# Shaping a nanobody against the adhesin SfmF

A proline sits near the end of a short, largely polar strand of SfmF, a fimbrial-like adhesin protein from Enterobacterales, and offers its nonpolar ring to a 113-residue nanobody. The effects discussed here, structures and outcomes alike, come from a prediction model, and real binding may differ.

Target sequence: MNTLLKHSSLALLIMTAGYNAAMAAVNINITGRVIASPCEVNNNLSNLDVNLGQNIQASTLAAAGAGTTPTPFNLELKSCPVGTDNVKVTFTGTAAAAPQTDMYMNTGVATPLAVELSSGSTILGNNSSLTQPVLSDRSVTYALSARAVTSTGNVTTGSIAAVVQADFTYN

Starting nanobody: DVQLQASGGGSVQAGGSLRLSCVASQNINTNVPMGWYRQVPGSQRERVALIRSAKTEYAGSVEGRFTISRDNAKNSIYLQMNNLKPEDSAVYYCRAFSPDPYWGQGTQVTVSS

A model of the two together, with the target as the first chain:
């Protein structure tokens, strides 16, 4: 009896260990998730696209620690019900490699660089969050910025892309 | 982590004025919302004023009587409270939203009739 239970347990562990997390090529759009007493997120659009620039000069990213000029953008919630006073957004994505672990991995061709998401001076890496109050007009605005940053410089030409998921918690 | 220190509470007769101060231990970006809240025993804290950049909002019960302001050089926000009423008696807290909300220590305001 104990031998059969041991073999069954090992088989279950082997089956679960075979689960592959090779879903790194899955694009994750920035979306809101509604739990209770929700606001209207991003005008009901499933994507918020931020363009860092189509003509970023390689010389801008030549020096170690260089970065592009931050590109500001807003993530907006509207029609927040009475009783919802604050909204927390949680950001998730693929963290960049050290030393840029508070930034997001570039899935584009340009290398080496990472994508920095921020609000003011606060860097918003993987599993970071930001809470904003609901205003009297029942809206919430997250004033954000994005930029590309290189730790070592000498970035090769190519595309810049990162996908960051936003999930909302209402209180 | 930023620490918030609230002060300026006290006792005053109805119709009087008080000015509350909240000093941050280090610079807070002006686009970070900050506010004043108050709480009477047995109730939840209610927001009385909010400031973000140069924009201000007030609870209806205090509009026209209270003024929130920010002095970036002193890392401070203030609440000027005029024409005080007994129902304004509460513990007042300052709050900042960066990146998660956090509170300062409370300061007692008591308005006698």
């Amino acid at each position: 009896m104990n031998t059969l239970l041991k073999h069954s347990s090992l088989a279950l562990l082997i089956m679960t260990a075979g689960y592959n997390a090779a879903m790194a090529a899955v694009n994750i759009n920035i979306t809101g998730r509604v739990i209770a007493s929700p606001c209207e997120v991003n005008n009901n659009l499933s994507n918020l696209d931020v363009n860092l620039g189509q003509n970023i000069q390689a010389s801008t990213l030549a020096a170690a620690g260089a970065g592009t000029t931050p590109t500001p953008f807003n993530l907006e919630l509207k029609s927040c019900p009475v009783g919802t006073d604050n909204v927390k957004v949680t950001f998730t994505g693929t963290a960049a490699a050290a030393p840029q672990t508070d930034m997001y991995m570039n899935t584009g061709v340009a290398t080496p660089l990472a994508v920095e998401l921020s609000s003011g001076s606060t860097i918003l890496g993987n599993n970071s969050s930001l809470t904003q109050p609901v205003l009297s007009d029942r809206s919430v605005t997250y004033a954000l910025s994005a930029r590309a940053v290189t730790s070592t410089g000498n970035v090769t030409t190519g595309s810049i892309a990162a996908v960051v998921q936003a999930d909302f918690t209402y209180n | 982590d930023v620490q918030l220190q609230a002060s300026g509470g006290g006792s005053v007769q109805a119709g009087g004025s008080l000015r509350l101060s909240c000093v941050a231990s280090q610079n807070i970006n002006t686009n970070v919302p900050m506010g004043w809240y108050r709480q009477v025993p047995g109730s939840q804290r209610e927001r009385v004023a909010l400031i973000r950049s140069a924009k201000t909002e007030y609870a209806g019960s205090v509009e026209g009587r209270f003024t929130i302001s920010r002095d970036n050089a002193k890392n401070s926000i203030y609440l000027q409270m005029n024409n005080l009423k007994p129902e304004d008696s509460a513990v007042y807290y300052c709050r900042a939203f960066s990146p998660d909300p956090y509170w300062g220590q409370g300061t007692q305001v008591t308005v006698s009739s």

Numbering runs sequentially along each chain, not by an antibody scheme. The proline is the target's Pro133, and the binder surrounds it with Pro33 from CDR1, Leu50 from CDR2 and Phe97 from CDR3. On one side, the binder's Pro99 makes a backbone hydrogen bond with the target's Thr131. On the other, framework Arg47 and CDR2 Glu57 grip the target loop from Val134 to Ser136. All mutations are in the binder.

## Trial 1: Glu57→Asp/Arg95→Tyr/Ser98→Lys

Owing to Glu57→Asp/Arg95→Tyr/Ser98→Lys, the predicted complex weakens sharply. Glu57 normally lies against the target's Leu135 and Ser136, hydrogen-bonding to both the backbone and side chain of the serine. In CDR3, Arg95 only brushes the target's Asn86, and Ser98 has no lasting contact. The shorter aspartate may fall short of Ser136, but the variant has no reliable placement, and the three mutations cannot be separated.

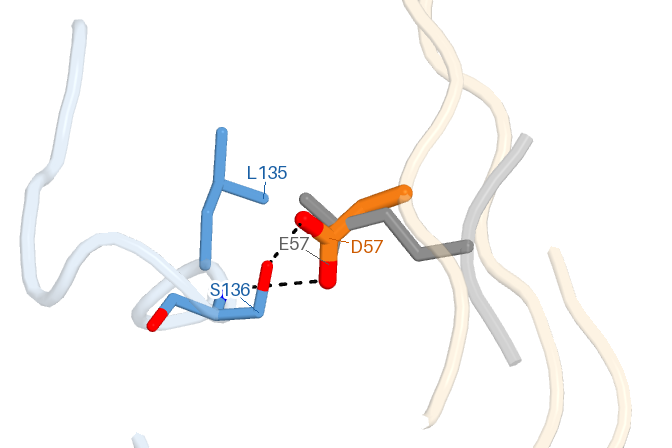
Glu57→Asp beside Leu135 and Ser136, with the old side chain gray, the new one orange and target residues blue. Dashes in these pictures mark polar contacts in a single prediction; the text counts only contacts that most of the models share.

## Trial 2: Arg95→Glu

Relative to the starting design, Arg95→Glu is predicted to bind far worse. No dependable pose remains, which is more than the loss of a glancing contact with Asn86 would suggest. The target's next-door residue is Asp85, however, so reversing the charge plausibly turns an attraction into a repulsion.

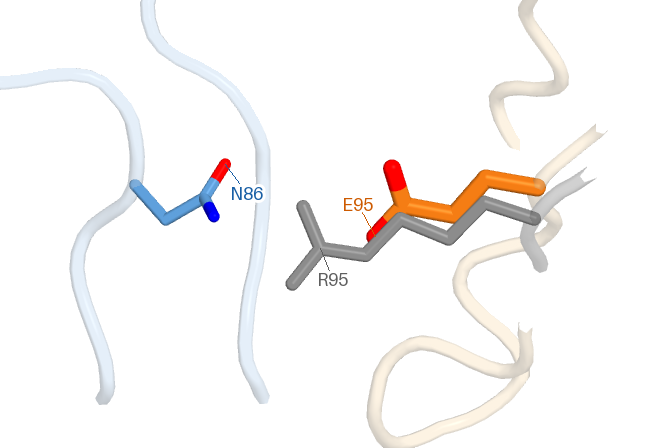
Arg95→Glu near the target's Asn86.

## Trial 3: Arg52→Ile

Against the starting design, the Arg52→Ile variant wins on predicted affinity. This CDR2 arginine hydrogen-bonds to the target's Gln132, whereas isoleucine just grazes Pro133 and Leu135. A compact hydrocarbon may suit those nonpolar neighbors better than a flexible, charged side chain that is costly to desolvate. Ile52 is carried forward.

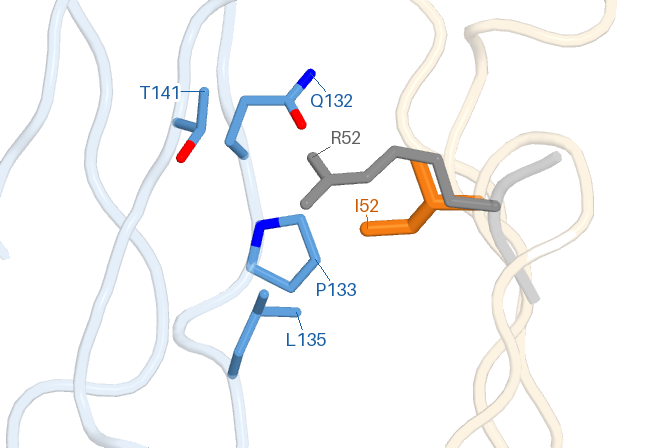
Arg52→Ile with the target's Gln132, Pro133, Leu135 and Thr141.

## Trial 4: Asn31→Thr/Phe97→Asn/Pro99→Met

With Asn31→Thr/Phe97→Asn/Pro99→Met, the complex is expected to become much weaker than the best design so far. Before mutation, Asn31 in CDR1 skims the target's Ser119 and Gly120, Phe97 covers Asn86 and Thr131 through Pro133, and Pro99 rests on Leu130. Afterward the binder cannot be placed with confidence. Replacing a broad aromatic ring with a small amide is the obvious suspect, though this trial does not isolate it.

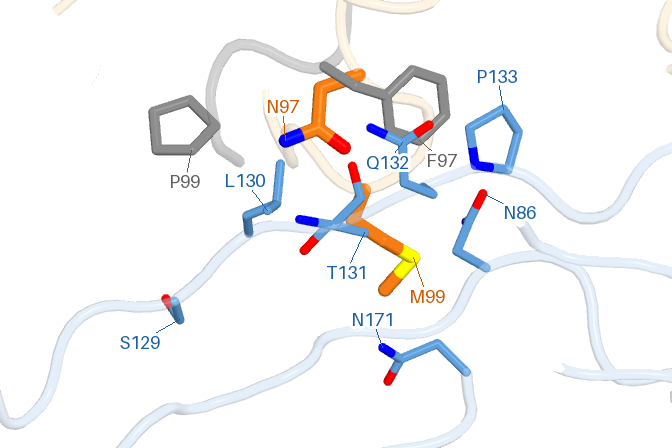
Phe97→Asn and Pro99→Met, laid onto the earlier design's pose, near the target's Asn86 and Ser129 through Pro133.

## Trial 5: Lys55→Arg/Ser98→Asp/Pro99→Asp

Compared with the best design so far, Lys55→Arg/Ser98→Asp/Pro99→Asp is predicted to bind better. Asp98 gains a backbone-to-backbone hydrogen bond with the target's Thr131. Asp99 gives up the proline's packing on Leu130 but still bonds to Thr131 through its own backbone. Position 55 in CDR2 stays in faint contact with Leu135, while in CDR1, Asn29 gains a hydrogen bond to the target's Thr122 and Asn31 gains bonds to Ser119.

Removing the proline may let CDR3 settle along the target strand, but no single mutation can take the credit. All three are kept.

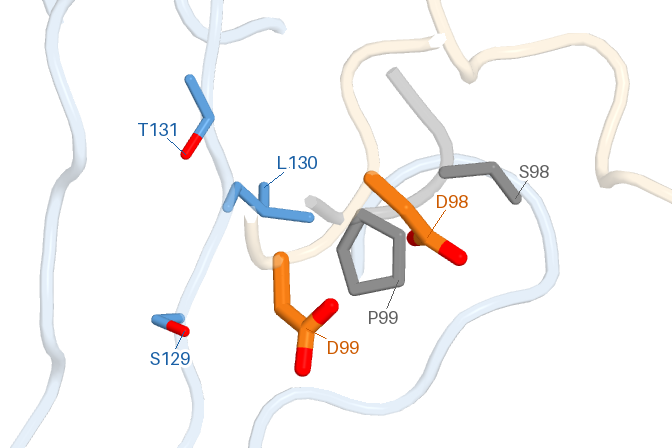
Pro99→Asp and Ser98→Asp alongside the target's Ser129, Leu130 and Thr131.

## Trial 6: Ile28→Leu/Asn29→Ser/Pro101→Ser

Against the best design so far, the Ile28→Leu/Asn29→Ser/Pro101→Ser variant comes out ahead in predicted affinity. Position 28 has no steady contact either way. Ser29 gives up the asparagine's hydrogen bonds to the target's Ser121 and Thr122, Asn31 loses its bond to the Ser119 backbone, and Ser101 sits more loosely on Thr131 than proline does.

The one gain is a hydrogen bond from the backbone of Asp99 to the target's Ser129. Perhaps CDR3 adjusts more freely without this proline, but the contacts hardly explain the improvement. These mutations are also carried forward.

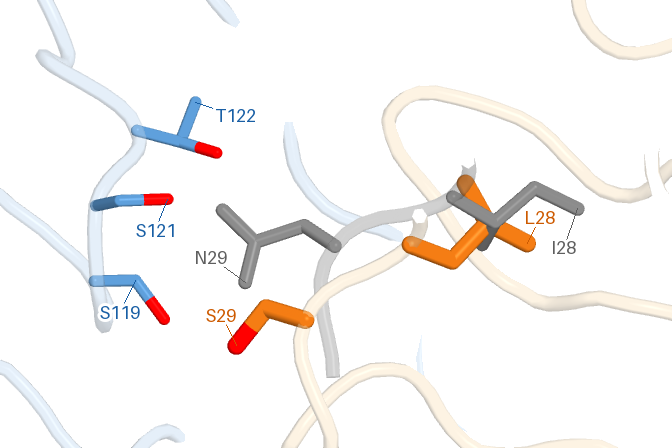
Asn29→Ser and Ile28→Leu near the target's Ser119, Ser121 and Thr122.

## Trial 7: Val32→Thr

With Val32→Thr, the modelled complex holds about as well as before. Neither of these similarly shaped side chains contacts the target steadily from this CDR1 position. Neighboring Asn31 loses its hydrogen bond to Ser119 at no evident cost. Val32 stays.

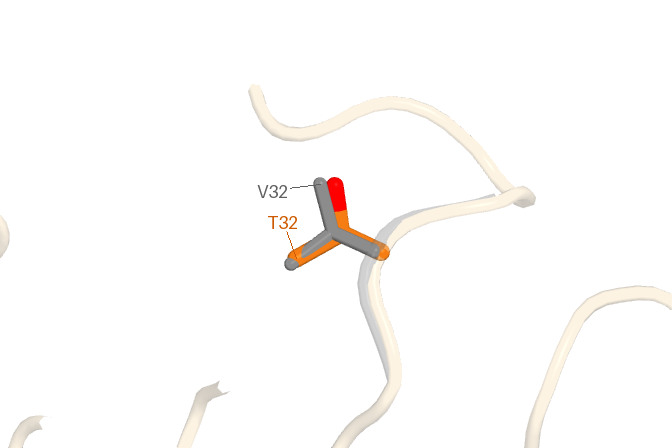
Val32→Thr, with no target residue close enough to draw.

## Trial 8: Asn31→Ile

Relative to the best design so far, Asn31→Ile is expected to bind about the same. Isoleucine cannot make the side-chain hydrogen bond to the target's Ser119 and only grazes Ser119, Gly120 and Gln132. That bond again looks dispensable, perhaps because water serves the serine equally well. Asn31 is retained.

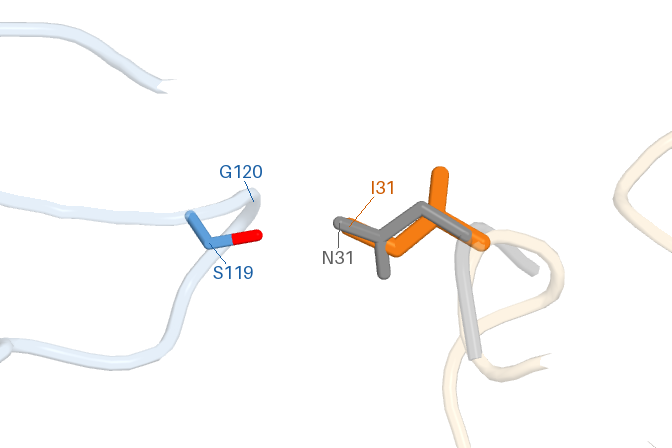
Asn31→Ile beside the target's Ser119 and Gly120.

## Trial 9: Thr56→Ile

Against the best design so far, the Thr56→Ile variant roughly ties on predicted affinity. This CDR2 position makes no sustained contact with either side chain. Adjacent Arg55 now packs against the target's Leu135 and forms a salt bridge with Asp137, yet these additions bring no clear benefit, and the mutation is not kept.

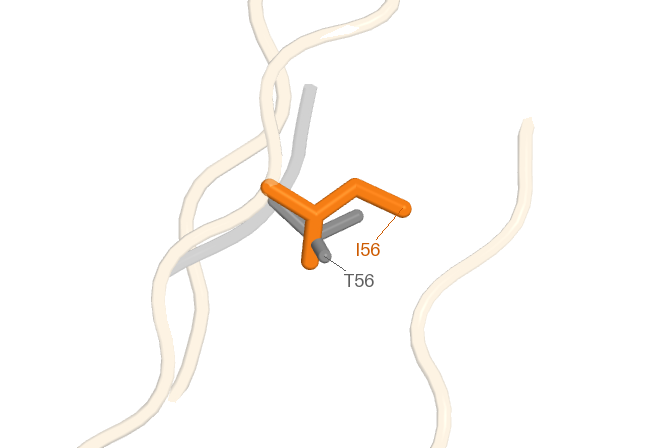
Thr56→Ile, with no target residue near enough to show.

## Trial 10: Asn31→Tyr/Arg95→His/Phe97→Ile

Owing to Asn31→Tyr/Arg95→His/Phe97→Ile, the computed complex weakens greatly. In the best design so far, Arg95 forms a salt bridge with the target's Asp85, which the shorter, mostly neutral histidine does not reproduce. Ile97 keeps Thr131 and Pro133 but loses Asn86, and the backbone bonds from Asp98 and Asp99 to the target strand disappear.

Tyr31 trades the Ser119 bond for packing on Gly120 and a backbone bond to Gln132, while Ile52 and Arg55 close on Pro133 and Leu135. These gains apparently cannot offset the disruption of CDR3.

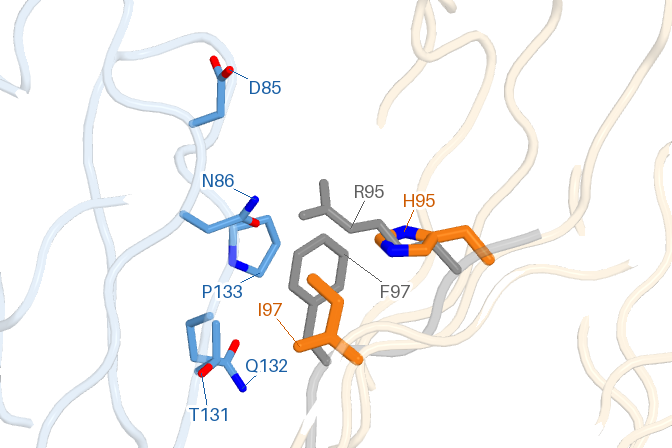
Phe97→Ile and Arg95→His with the target's Asp85, Asn86, Thr131, Gln132 and Pro133.

## Trial 11: Phe97→Ile

Next to the best design so far, Phe97→Ile alone is predicted to bind far worse. Phenylalanine spans the target's Asn86, Thr131 and Pro133, whereas isoleucine reaches only the proline. The Arg95 salt bridge and the Asp98 backbone bond to Thr131 both go. Asp99 swaps its backbone bond to Ser129 for a side-chain one, and Ile52 settles on Pro133.

Hydrophobicity alone is evidently not enough. The flat ring seems to bridge two target strands and hold its CDR3 neighbors in position.

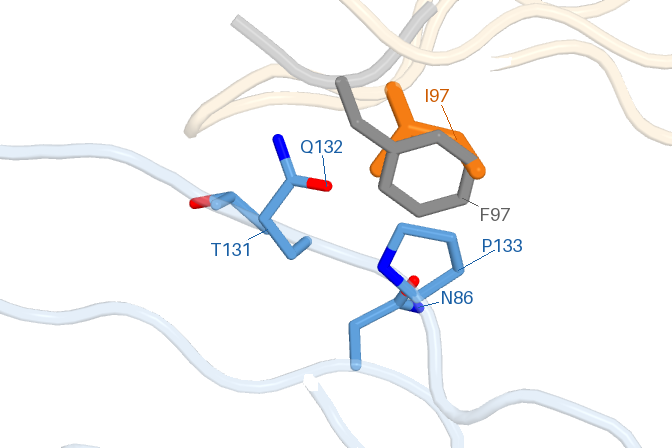
Phe97→Ile facing the target's Asn86, Thr131, Gln132 and Pro133.

## Trial 12: Glu57→Pro

Against the best design so far, the Glu57→Pro variant loses heavily on predicted affinity. No trustworthy pose is found. Proline has no carboxylate to hydrogen-bond with the target's Ser136, lacks the glutamate's reach along Leu135, and may distort the binder's backbone. A need for a long hydrogen-bond acceptor would fit both this result and the aspartate variant in trial 1.

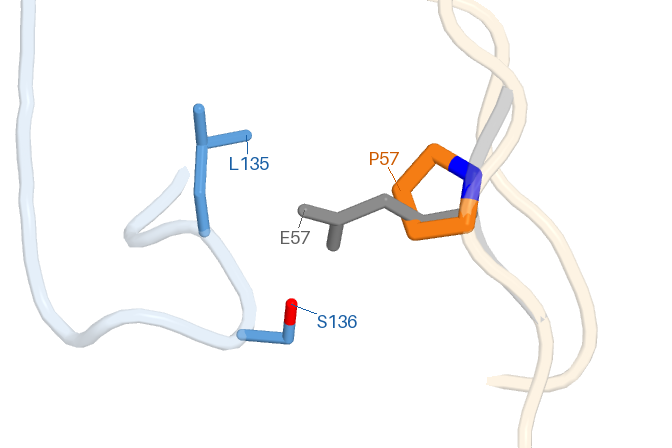
Glu57→Pro, laid onto the earlier design's pose, beside the target's Leu135 and Ser136.

## Trial 13: Thr30→Tyr/Asn31→Ile/Thr56→Ile

With Thr30→Tyr/Asn31→Ile/Thr56→Ile, the predicted strength of the complex is essentially unchanged. Positions 30 and 56 still have no steady partner, and Ile31 packs against the target's Ser119 in place of the hydrogen bond. Arg55 again engages Leu135 and Asp137. Two individually neutral mutations and an added ring in CDR1 yield no net gain, so none is adopted.

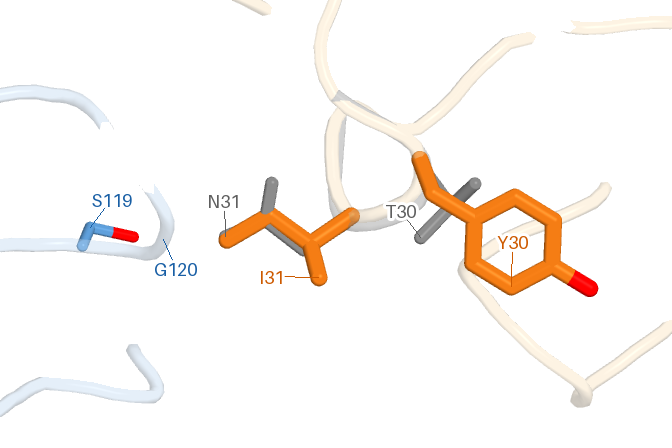
Asn31→Ile and Thr30→Tyr near the target's Ser119 and Gly120.

## Trial 14: Asn31→His/Asp100→Thr/Ser101→Asp

Relative to the best design so far, Asn31→His/Asp100→Thr/Ser101→Asp is expected to bind much worse. Asp100 in CDR3 forms a salt bridge with the target's Lys88, and neutral threonine makes no lasting contact there. His31 loses the Ser119 bond and only brushes Gln132, position 101 shifts its light touch from Thr131 to Asn86, and Asp99 loses its backbone bond to Thr131. Since the Ser119 bond looks expendable, the lost salt bridge is a likelier cause, though it is not tested alone.

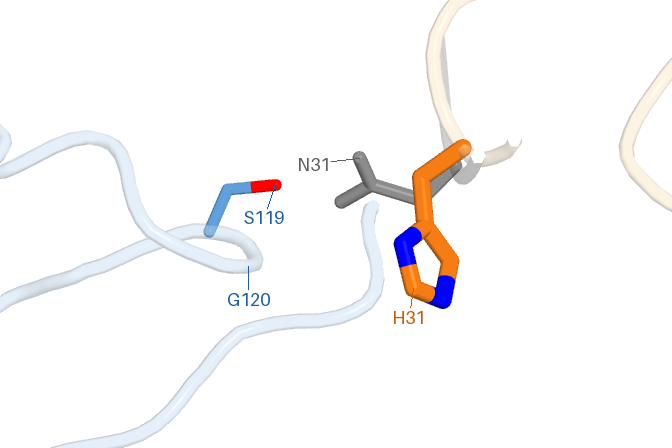
Asn31→His near the target's Ser119 and Gly120.

## Trial 15: Ser29→Tyr/Phe97→Thr/Asp100→Asn

Against the best design so far, the Ser29→Tyr/Phe97→Thr/Asp100→Asn variant falls far behind in predicted affinity. Its position on the target is uncertain. Ser29 has only a marginal contact with Ser121 to lose, but threonine cannot cover the surface under Phe97, and asparagine lacks the charge that pairs with Lys88. Either CDR3 mutation could account for the result.

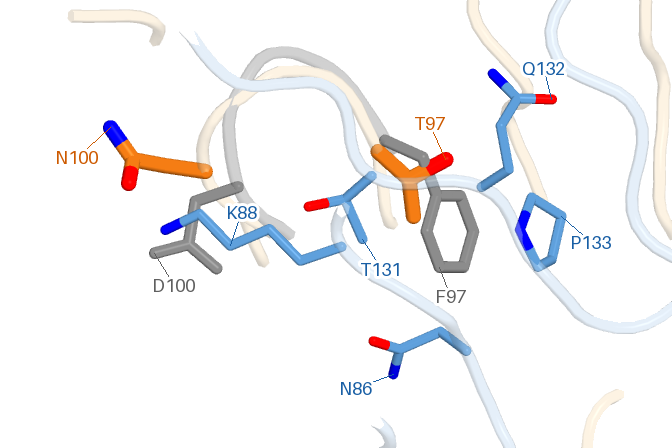
Phe97→Thr and Asp100→Asn, laid onto the earlier design's pose, near the target's Asn86, Lys88 and Thr131 through Pro133.

## Trial 16: Thr30→Phe/Asp98→Phe/Ser101→Asp

With Thr30→Phe/Asp98→Phe/Ser101→Asp, the complex is expected to stay about as strong as before. Phe98 keeps the backbone bond to the target's Thr131 and adds packing on Thr122, suggesting that the main chain matters more here than the charge. Phe30 finds no partner, Asp101 grazes Thr131 as serine does, and Ser29 picks up a hydrogen bond to Ser121. The mutations are not kept, but the tolerance of Asp101 points further toward position 100 in trial 14.

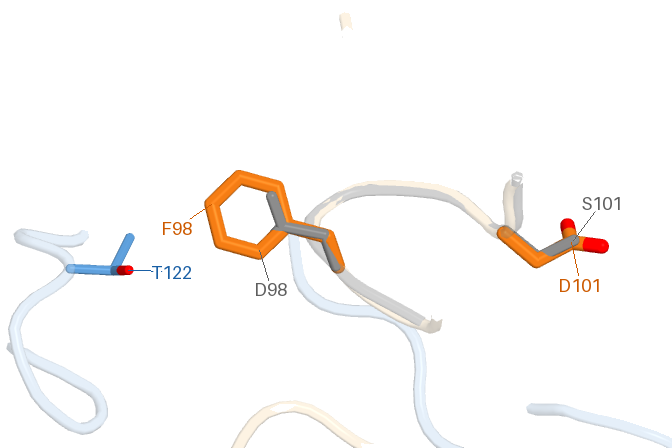
Asp98→Phe and Ser101→Asp, with the target's Thr122.

## Trial 17: Leu50→Val/Arg95→Asp/Phe97→Leu

Relative to the best design so far, Leu50→Val/Arg95→Asp/Phe97→Leu is predicted to bind far worse. No convincing pose emerges. Valine shortens a side chain that rests on the target's Pro133, leucine removes the aromatic ring, and aspartate puts a negative charge where arginine pairs with Asp85. Positions 95 and 97 are each sensitive on their own, so little can be concluded about Val50.

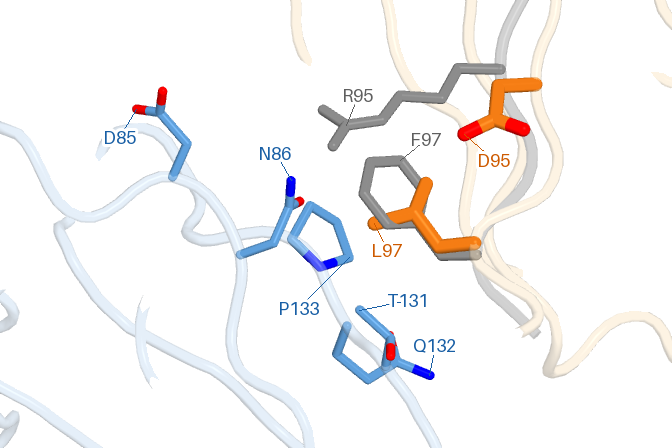
Phe97→Leu and Arg95→Asp with the target's Asp85, Asn86 and Thr131 through Pro133.

## What SfmF wants from a binder

The best design overall comes from trial 6 and carries Ile28→Leu/Asn29→Ser/Arg52→Ile/Lys55→Arg/Ser98→Asp/Pro99→Asp/Pro101→Ser. It is predicted to bind far better than the start, with a confidently modelled interface.

Final nanobody: DVQLQASGGGSVQAGGSLRLSCVASQNLSTNVPMGWYRQVPGSQRERVALIISARTEYAGSVEGRFTISRDNAKNSIYLQMNNLKPEDSAVYYCRAFDDDSYWGQGTQVTVSS

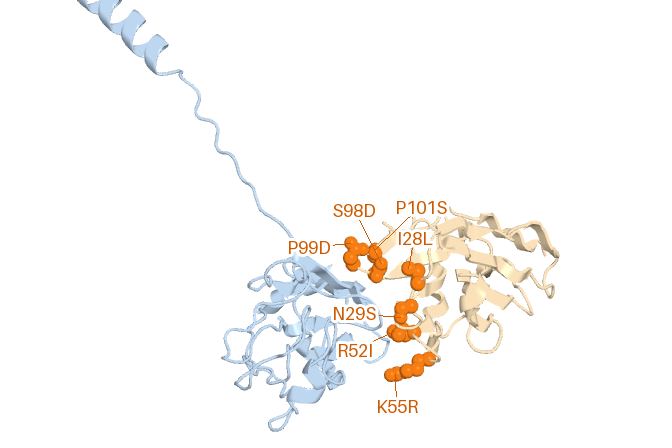
The whole final complex, with the target pale blue, the binder pale orange and the side chains that differ from the start as orange spheres.

The predictions favor nonpolar packing around the target's Pro133, supplied by the binder's Pro33, Leu50 and the broad ring of Phe97, with isoleucine preferred to arginine at nearby position 52. They favor a CDR3 whose backbone at positions 98 and 99 bonds to the target's Thr131 and Ser129, and whose charges complement the adjoining surface: Arg95 for Asp85 and, on less direct evidence, Asp100 for Lys88. At the other end, they favor keeping the long Glu57 side chain on Ser136. Arg47 also bonds to the target's Val134 backbone, though it is never varied.

The binder's positions 30, 31, 32 and 56 accept some substitutions without predicted gain, and extra contacts at the rim do not reliably help. The changes to avoid are a smaller, nonaromatic residue at 97, an acid at 95, a proline at 57 and, probably, loss of the negative charge at 100.